A tryptophan on a strand of a bacterial DUF4178 domain-containing protein lay where two loops of a nanobody converged. It formed an aromatic patch with a second tryptophan and two phenylalanines, bordered by loops rich in acidic residues.

The target sequence: MKYFKRHWNESRGDEYDSWGTSYWWFETTDQGEVIRQMEFYDTGTVLKYHEHFREDEYGGLSEVSLDIEEFESFAISRSDFESQWNTSQHMT

The starting nanobody: QVQLVESGGGLVQPGGSLRLSCVASGFRFDSSFLAKMGWFRQAPGKEREGLSLIVLGGRGTTSYSDSVKGRFTISRDNAKNTVYLQMNSLKPEDTAVYYCVADKRGRKRDFDYWGQGTQVTVSS

Backbone model:
């Protein structure tokens, strides 16, 4: 498993554009398939997706595999990911 | 707001070629690490058919439906925020309205943004 944190330095461009920019946290396979995903927006909104909650009205788990070479400079530890995962809450 | 504008449609003879362009505004290809764009078409009386996808981040992975594989090529120019569809060996069956589509969040089959469409007609 690989773990990444990357800033998306644009707003969403949809009806939730006012949420601002976001930090995206990923747990992936070694091939870049996304297993768990967190999105932290400037407004404090948090979205979380995984195998048993793949999508809602705000978004969903990425179905595009990450390019591991592109993402290697954004690598984080498993413990940092797990800590953030266990303390964050998906919005209502 | 994301906007997609297609161009390059028209009338062409069987066996001919056409190049479609789609210019995106409201997001940047060079900062969109999950975004993908692609092409759908719809012929009169038929369901919309997905043709090709390109991932805008990384290596720019592409995919094609069986109906166009080997004849159509999707490409991108990140500096121009533009995606192209090169259509070769065109057949009457390729007659349809062609739509540019985009998704910024890495969704496989769900595209939030659609262009207005450009007509492609292949006839003698």
């Amino acid at each position: 498993m690989k773990y990444f944190k990357r800033h998306w330095n644009e707003s969403r461009g949809d009806e939730y554009d006012s949420w601002g920019t976001s930090y995206w946290w990923f747990e992936t396979t070694d091939q870049g398939e996304v297993i768990r995903q967190m999105e932290f927006y400037d407004t404090g909104t948090v979205l979380k997706y995984h195998e048993h909650f793949r999508e809602d009205e705000y978004g969903g788990l990425s179905e595009v595999s990450l390019d591991i070479e592109e993402f290697e400079s954004f690598a984080i530890s498993r413990s940092d990911f797990e800590s953030q995962w266990n303390t964050s809450q998906h919005m209502t | 707001q994301v906007q997609l504008v297609e161009s390059g449609g028209g009338l062409v003879q069987p066996g001919g070629s056409l190049r479609l362009s789609c210019v995106a505004s409201g997001f940047r290809f060079d900062s969109s690490f999950l975004a993908k764009m692609g092409w759908f078409r719809q012929a009169p009386g038929k369901e919309r058919e997905g043709l090709s996808l390109i991932v805008l981040g990384g290596r720019g992975t592409t995919s094609y439906s069986d109906s166009v594989k080997g004849r159509f090529t999707i490409s991108r120019d990140n500096a121009k925020n533009t995606v192209y569809l090169q259509m070769n060996s065109l057949k009457p069956e390729d007659t349809a309205v062609y739509y540019c589509v985009a998704d910024k969040r890495g969704r496989k089959r769900d595209f939030d943004y659609w262009g207005q469409g450009t007509q492609v007609t292949v006839s003698s």

All structures and binding effects here were computed, not measured. Numbering runs sequentially along each chain, without an antibody scheme.

That tryptophan, the target's W8, met the binder's F33 in CDR1 and K104 in CDR3, while CDR2 lay against target residues V64, D67 and E70. Each mutant was made from the parent sequence, meaning the best design so far, and compared with it.

With G58H applied in CDR2, binding was presumably maintained. Histidine kept glycine's backbone hydrogen bond to the target's E70 and also leaned against that residue, while the binder's S32 gained a hydrogen bond to target E10. These additions brought no clear benefit, and glycine stayed.

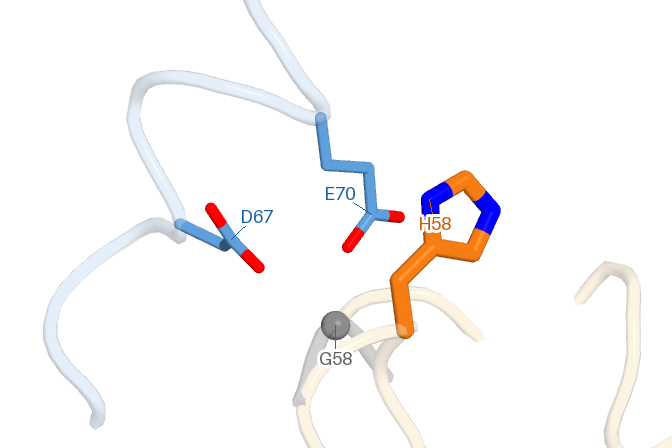
G58H beside target D67 and E70, with the old residue in gray, the new one in orange and the target's in blue. Throughout, dashed lines are the polar contacts of just the one model drawn; the text goes by what most predictions agree on, which may be fewer bonds.

According to the structural model, K108R in CDR3 left binding essentially unaffected. Both residues rested against the target's E63 and hydrogen-bonded to it through their backbone. Arginine added a salt bridge there, but the edit was not kept.

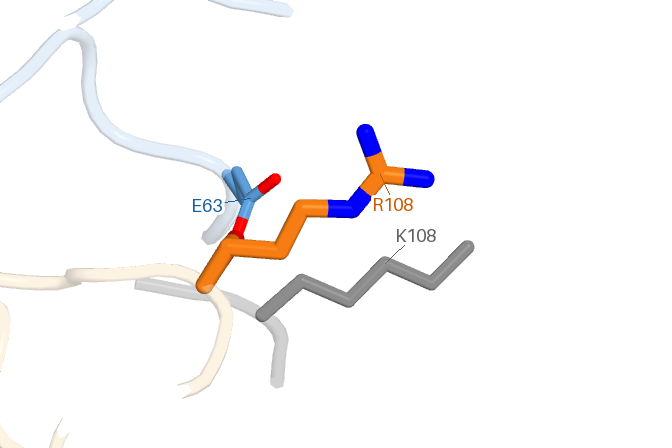
K108R beside target E63.

Introducing R28T/K104L greatly increased the predicted affinity, and this mutant became the parent sequence. In CDR1, threonine kept the backbone hydrogen bond to the target's E10 and added packing and another hydrogen bond to it. In CDR3, leucine gave up lysine's bonds to the backbone of target S11 and R12 but stayed against W8, plausibly a better match for a nonpolar side chain.

Elsewhere, the binder's S31 settled against target E10 and moved its hydrogen bond to N9, and the binder's R107 bonded to the backbone of target L61. Neither edit was tested alone, so the credit belonged to the pair.

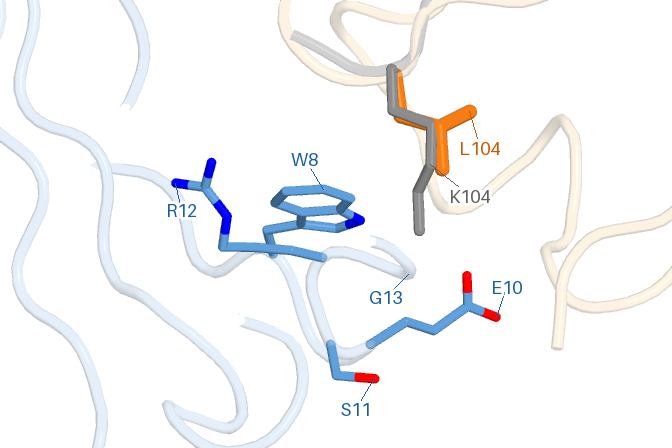
K104L among target W8, E10, S11, R12 and G13.

In terms of binding, R105G in CDR3 presumably made the nanobody far inferior to the parent sequence. Arginine had lain against the target's W8, R12 and W24 and formed a salt bridge with D14, whereas glycine only grazed W24. Those interactions apparently outweighed any repulsion from the target's positively charged R12.

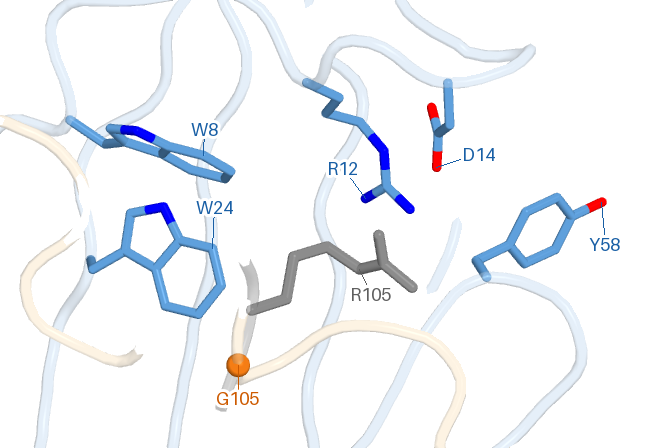
R105G with target W8, R12, D14 and W24.

With S32T applied in CDR1, binding was presumably reduced. Serine had brushed the target's W8 and E10, and threonine brushed only W8. Such faint contacts did not explain the loss.

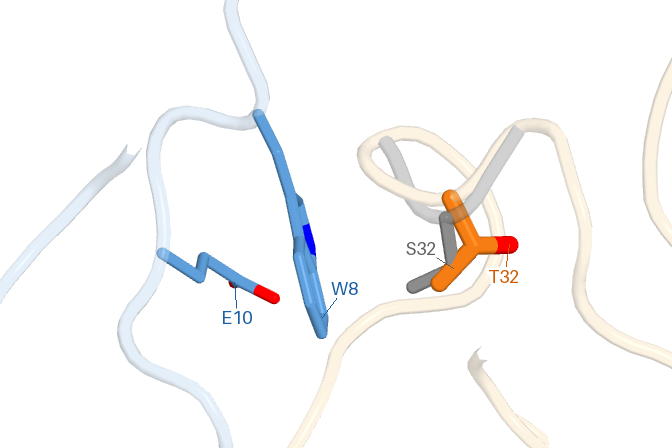
S32T near target W8 and E10.

According to the model, G106L in CDR3 sharply decreased binding. The backbone hydrogen bond with the target's E63 survived, and leucine added packing against S62 and V64. However, the binder's L34 lost its packing on target S62, R105 its packing on target W8, and S31 its bond to target N9. The extra bulk may have unsettled the surrounding interface.

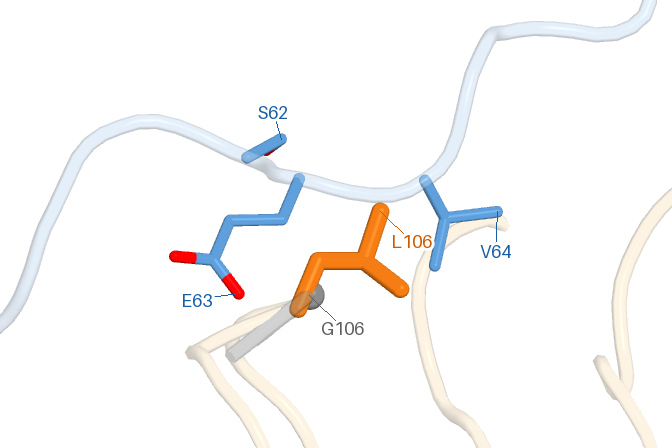
G106L alongside target S62, E63 and V64.

Introducing F33H/G58F greatly decreased the predicted affinity, and the mutant could not be placed reliably on the target. The binder's F33 had nestled among target R6, W8, W24, F26 and F71, which may suit a smaller, more polar ring poorly. Yet putting phenylalanine in place of G58, whose backbone had bonded to target E70, could also have contributed.

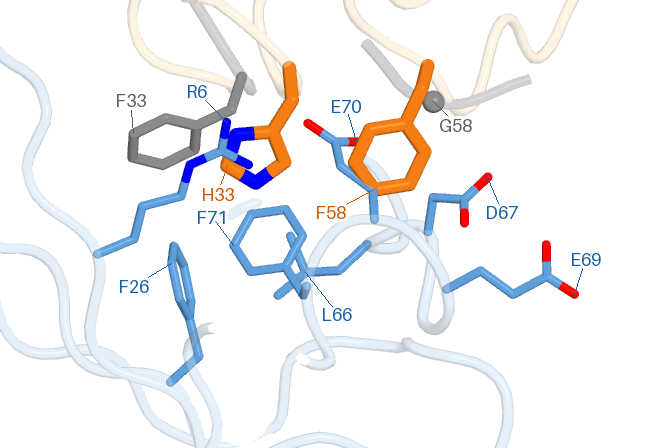
F33H/G58F laid onto the earlier design's pose, with target residues including R6, F26, E70 and F71.

As a binder, the CDR3 mutant G106W/Y113T was presumably far inferior to the parent sequence. G106 had bonded to the backbone of the target's E63, and Y113 to that of its G13 and D14, but no dependable complex emerged after the edits. Crowding at position 106 would fit the leucine result, though this pair could not establish it.

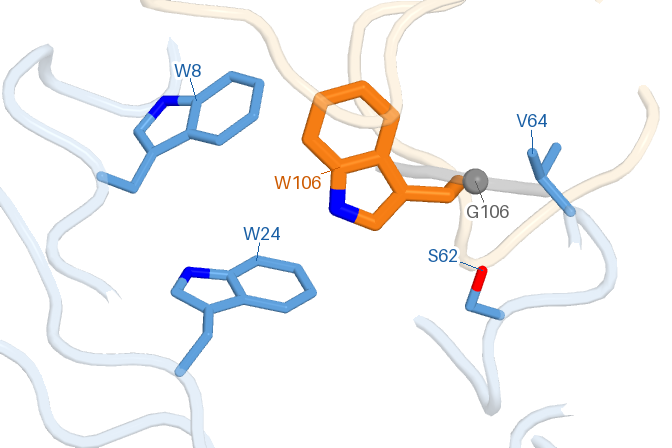
G106W with target W8, W24, S62 and V64.

With R59N applied in CDR2, binding was presumably maintained. Arginine had made a salt bridge and a backbone hydrogen bond with the target's D67, which asparagine hardly reached. Those contacts therefore seemed dispensable, although the parent sequence kept its arginine.

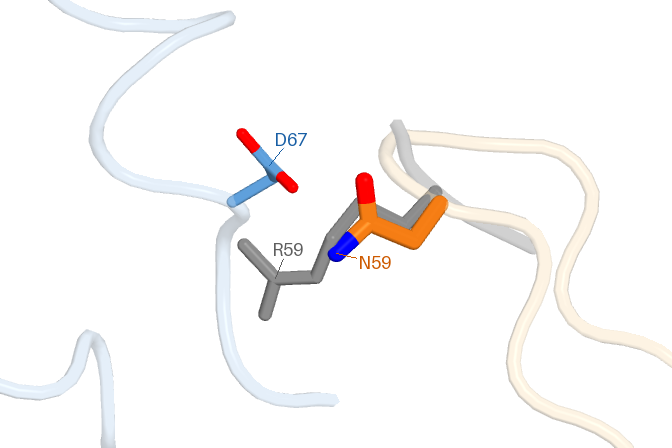
R59N beside target D67.

According to the model, Y113H in CDR3 increased binding, and the edit was carried forward. Tyrosine had rested on the target's G13 and hydrogen-bonded to the backbone of G13 and D14, while histidine only skimmed those residues and R12. The binder's S31 also lost its bond to target N9, so the contacts left the improvement unexplained.

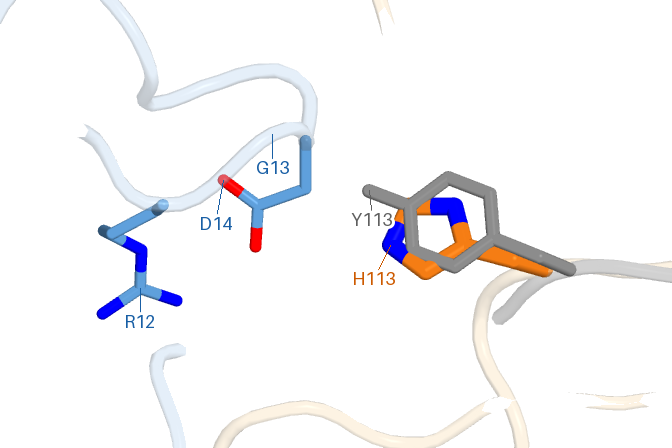
Y113H near target R12, G13 and D14.

Introducing R109K in CDR3 left the expected affinity about the same, and the edit was set aside. Arginine had only grazed the target's E63 and lysine found no lasting partner, so a swap that preserved the charge probably had little to disturb.

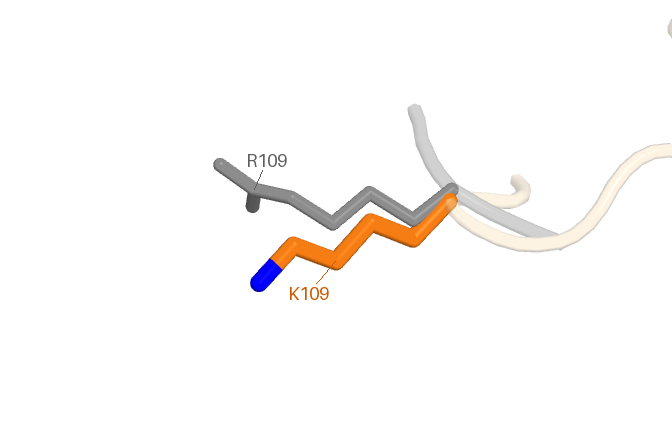
R109K, with no target residue close enough to be drawn.

For binding, R105G presumably made the nanobody far inferior to the updated parent sequence as well. This time there was no trustworthy bound arrangement at all. The repeated loss suggested that the target's W8, W24 and D14 together favored a long, positively charged side chain, able to lie on aromatic rings and pair with an acid.

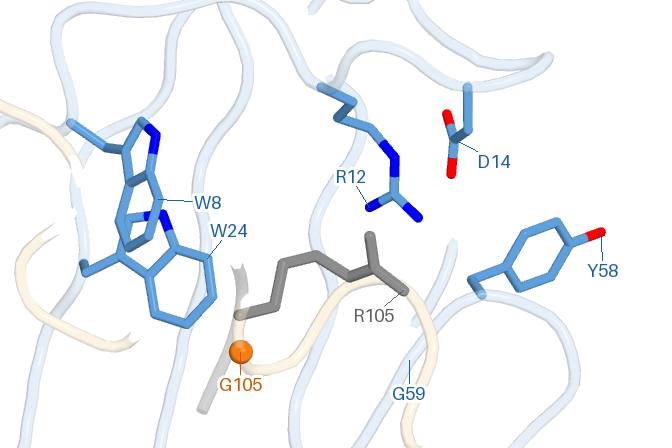
R105G with target W8, R12, D14, W24, Y58 and G59.

With F33M/R105Y applied, binding was presumably much reduced, and the binder's placement became uncertain. Methionine removed the ring that had sat in the target's aromatic patch, and tyrosine removed the charge that had paired with its D14. Either change, or both, could have been responsible.

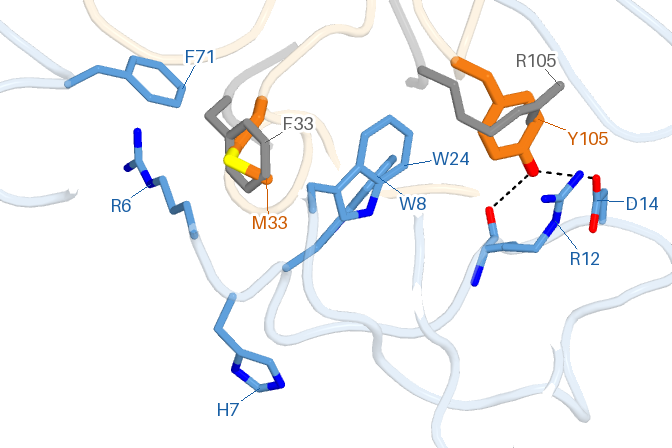
F33M/R105Y with target residues including R6, W8, D14, W24 and F71.

According to the model, K36L in CDR1 increased binding, and it joined the parent sequence. Lysine had scarcely met the target's V64, whereas leucine packed against it, probably giving that valine a more suitable nonpolar neighbor. The binder's R59 also picked up a backbone hydrogen bond to target D67.

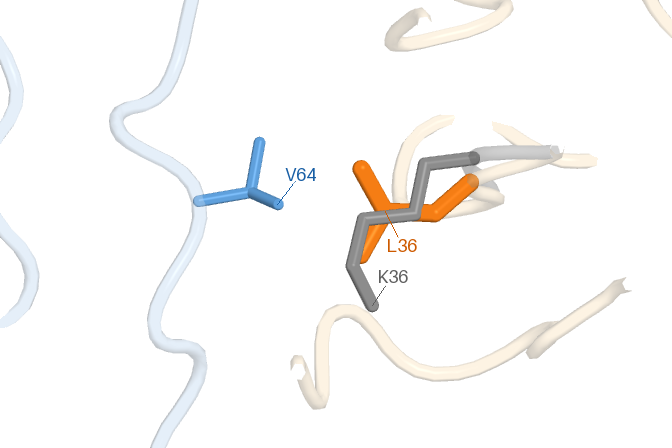
K36L beside target V64.

Introducing V55G in CDR2 left the predicted affinity roughly unchanged, so valine stayed. Its packing against the target's V64 disappeared with glycine, while the binder's R107 and R109 gained salt bridges with target E63. These may have compensated, or the binder's L36 may have covered the target's valine well enough alone.

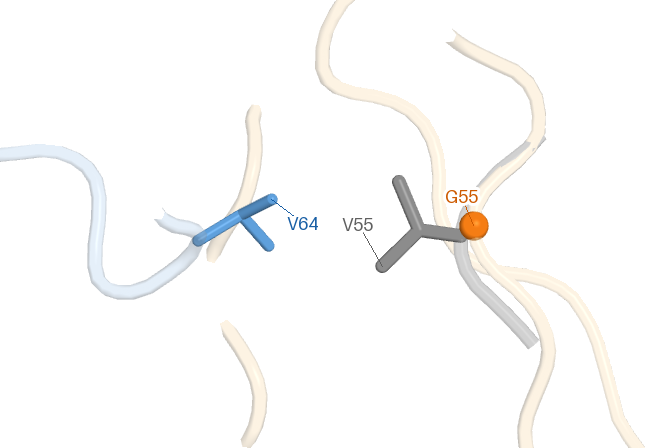
V55G beside target V64.

In binding terms, L34D in CDR1 presumably left the nanobody far behind the parent sequence. Leucine had lain against the target's W24, F26 and S62; aspartate instead touched W8 and hydrogen-bonded to S62. The binder's L104 and R105 both lost their packing on target W8, and R107 lost its bond to target L61. Burying a charge among aromatic rings likely cost more than the new bond repaid.

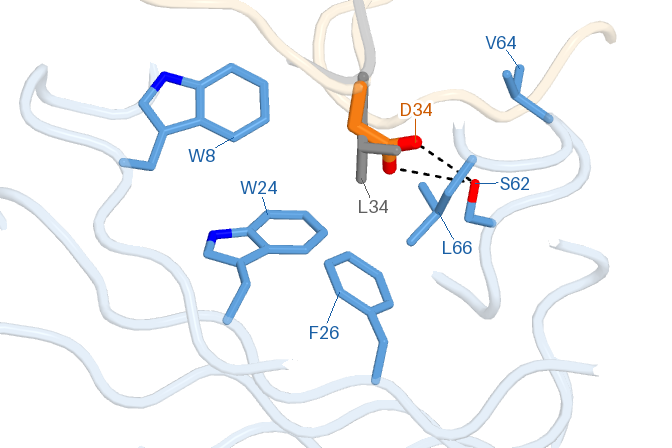
L34D among target residues including W8, W24, F26 and S62.

With F33S applied in CDR1, binding was presumably reduced severely, and no reliable complex was obtained. A small, polar serine probably could not fill the space that phenylalanine had occupied among the target's R6, W8, W24, F26 and F71. Here the loss could be traced to position 33 alone.

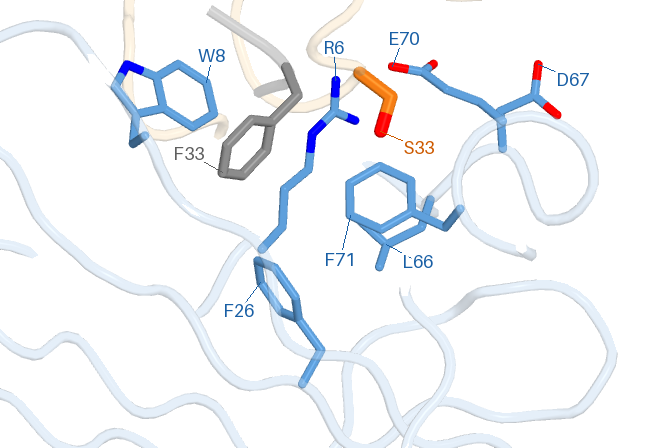
F33S with target residues including R6, W8, F26 and F71.

The best design overall carried R28T/K36L/K104L/Y113H. It was predicted to bind far better than the starting nanobody, with a confidently modelled interface.

Its sequence: QVQLVESGGGLVQPGGSLRLSCVASGFTFDSSFLALMGWFRQAPGKEREGLSLIVLGGRGTTSYSDSVKGRFTISRDNAKNTVYLQMNSLKPEDTAVYYCVADLRGRKRDFDHWGQGTQVTVSS

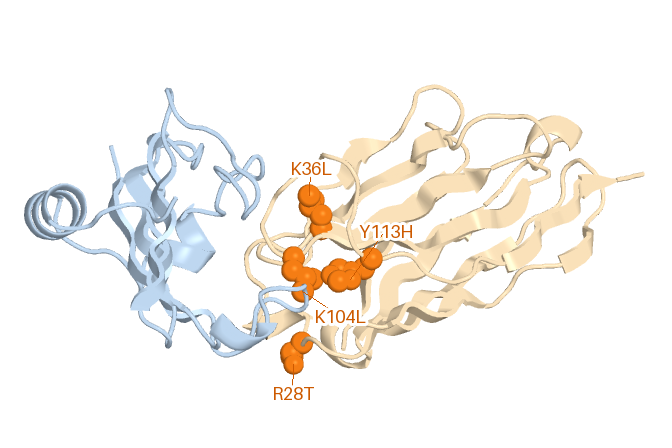
The whole final complex, with the target in pale blue, the binder in pale orange and the side chains that differ from the start as orange spheres.

Taken together, the predictions favored a binder that covered the target's aromatic patch with phenylalanine at position 33 and a nonpolar leucine at 34, and used arginine at 105 to span the target's tryptophans and D14. They also favored leucine at 36 against target V64 and, as a pair, threonine at 28 by target E10 and leucine at 104 on target W8. Histidine was preferred to tyrosine at 113, for reasons the contacts did not reveal.

The changes to avoid in the binder were a small polar residue at 33, an acid at 34, loss of the side chain at 105, bulk in place of glycine at 106 and, less severely, threonine at 32. Positions 55, 58, 59, 108 and 109 each tolerated the single edit tried there, and adding or removing a salt bridge at the target's E63 or D67 came with little change in predicted binding.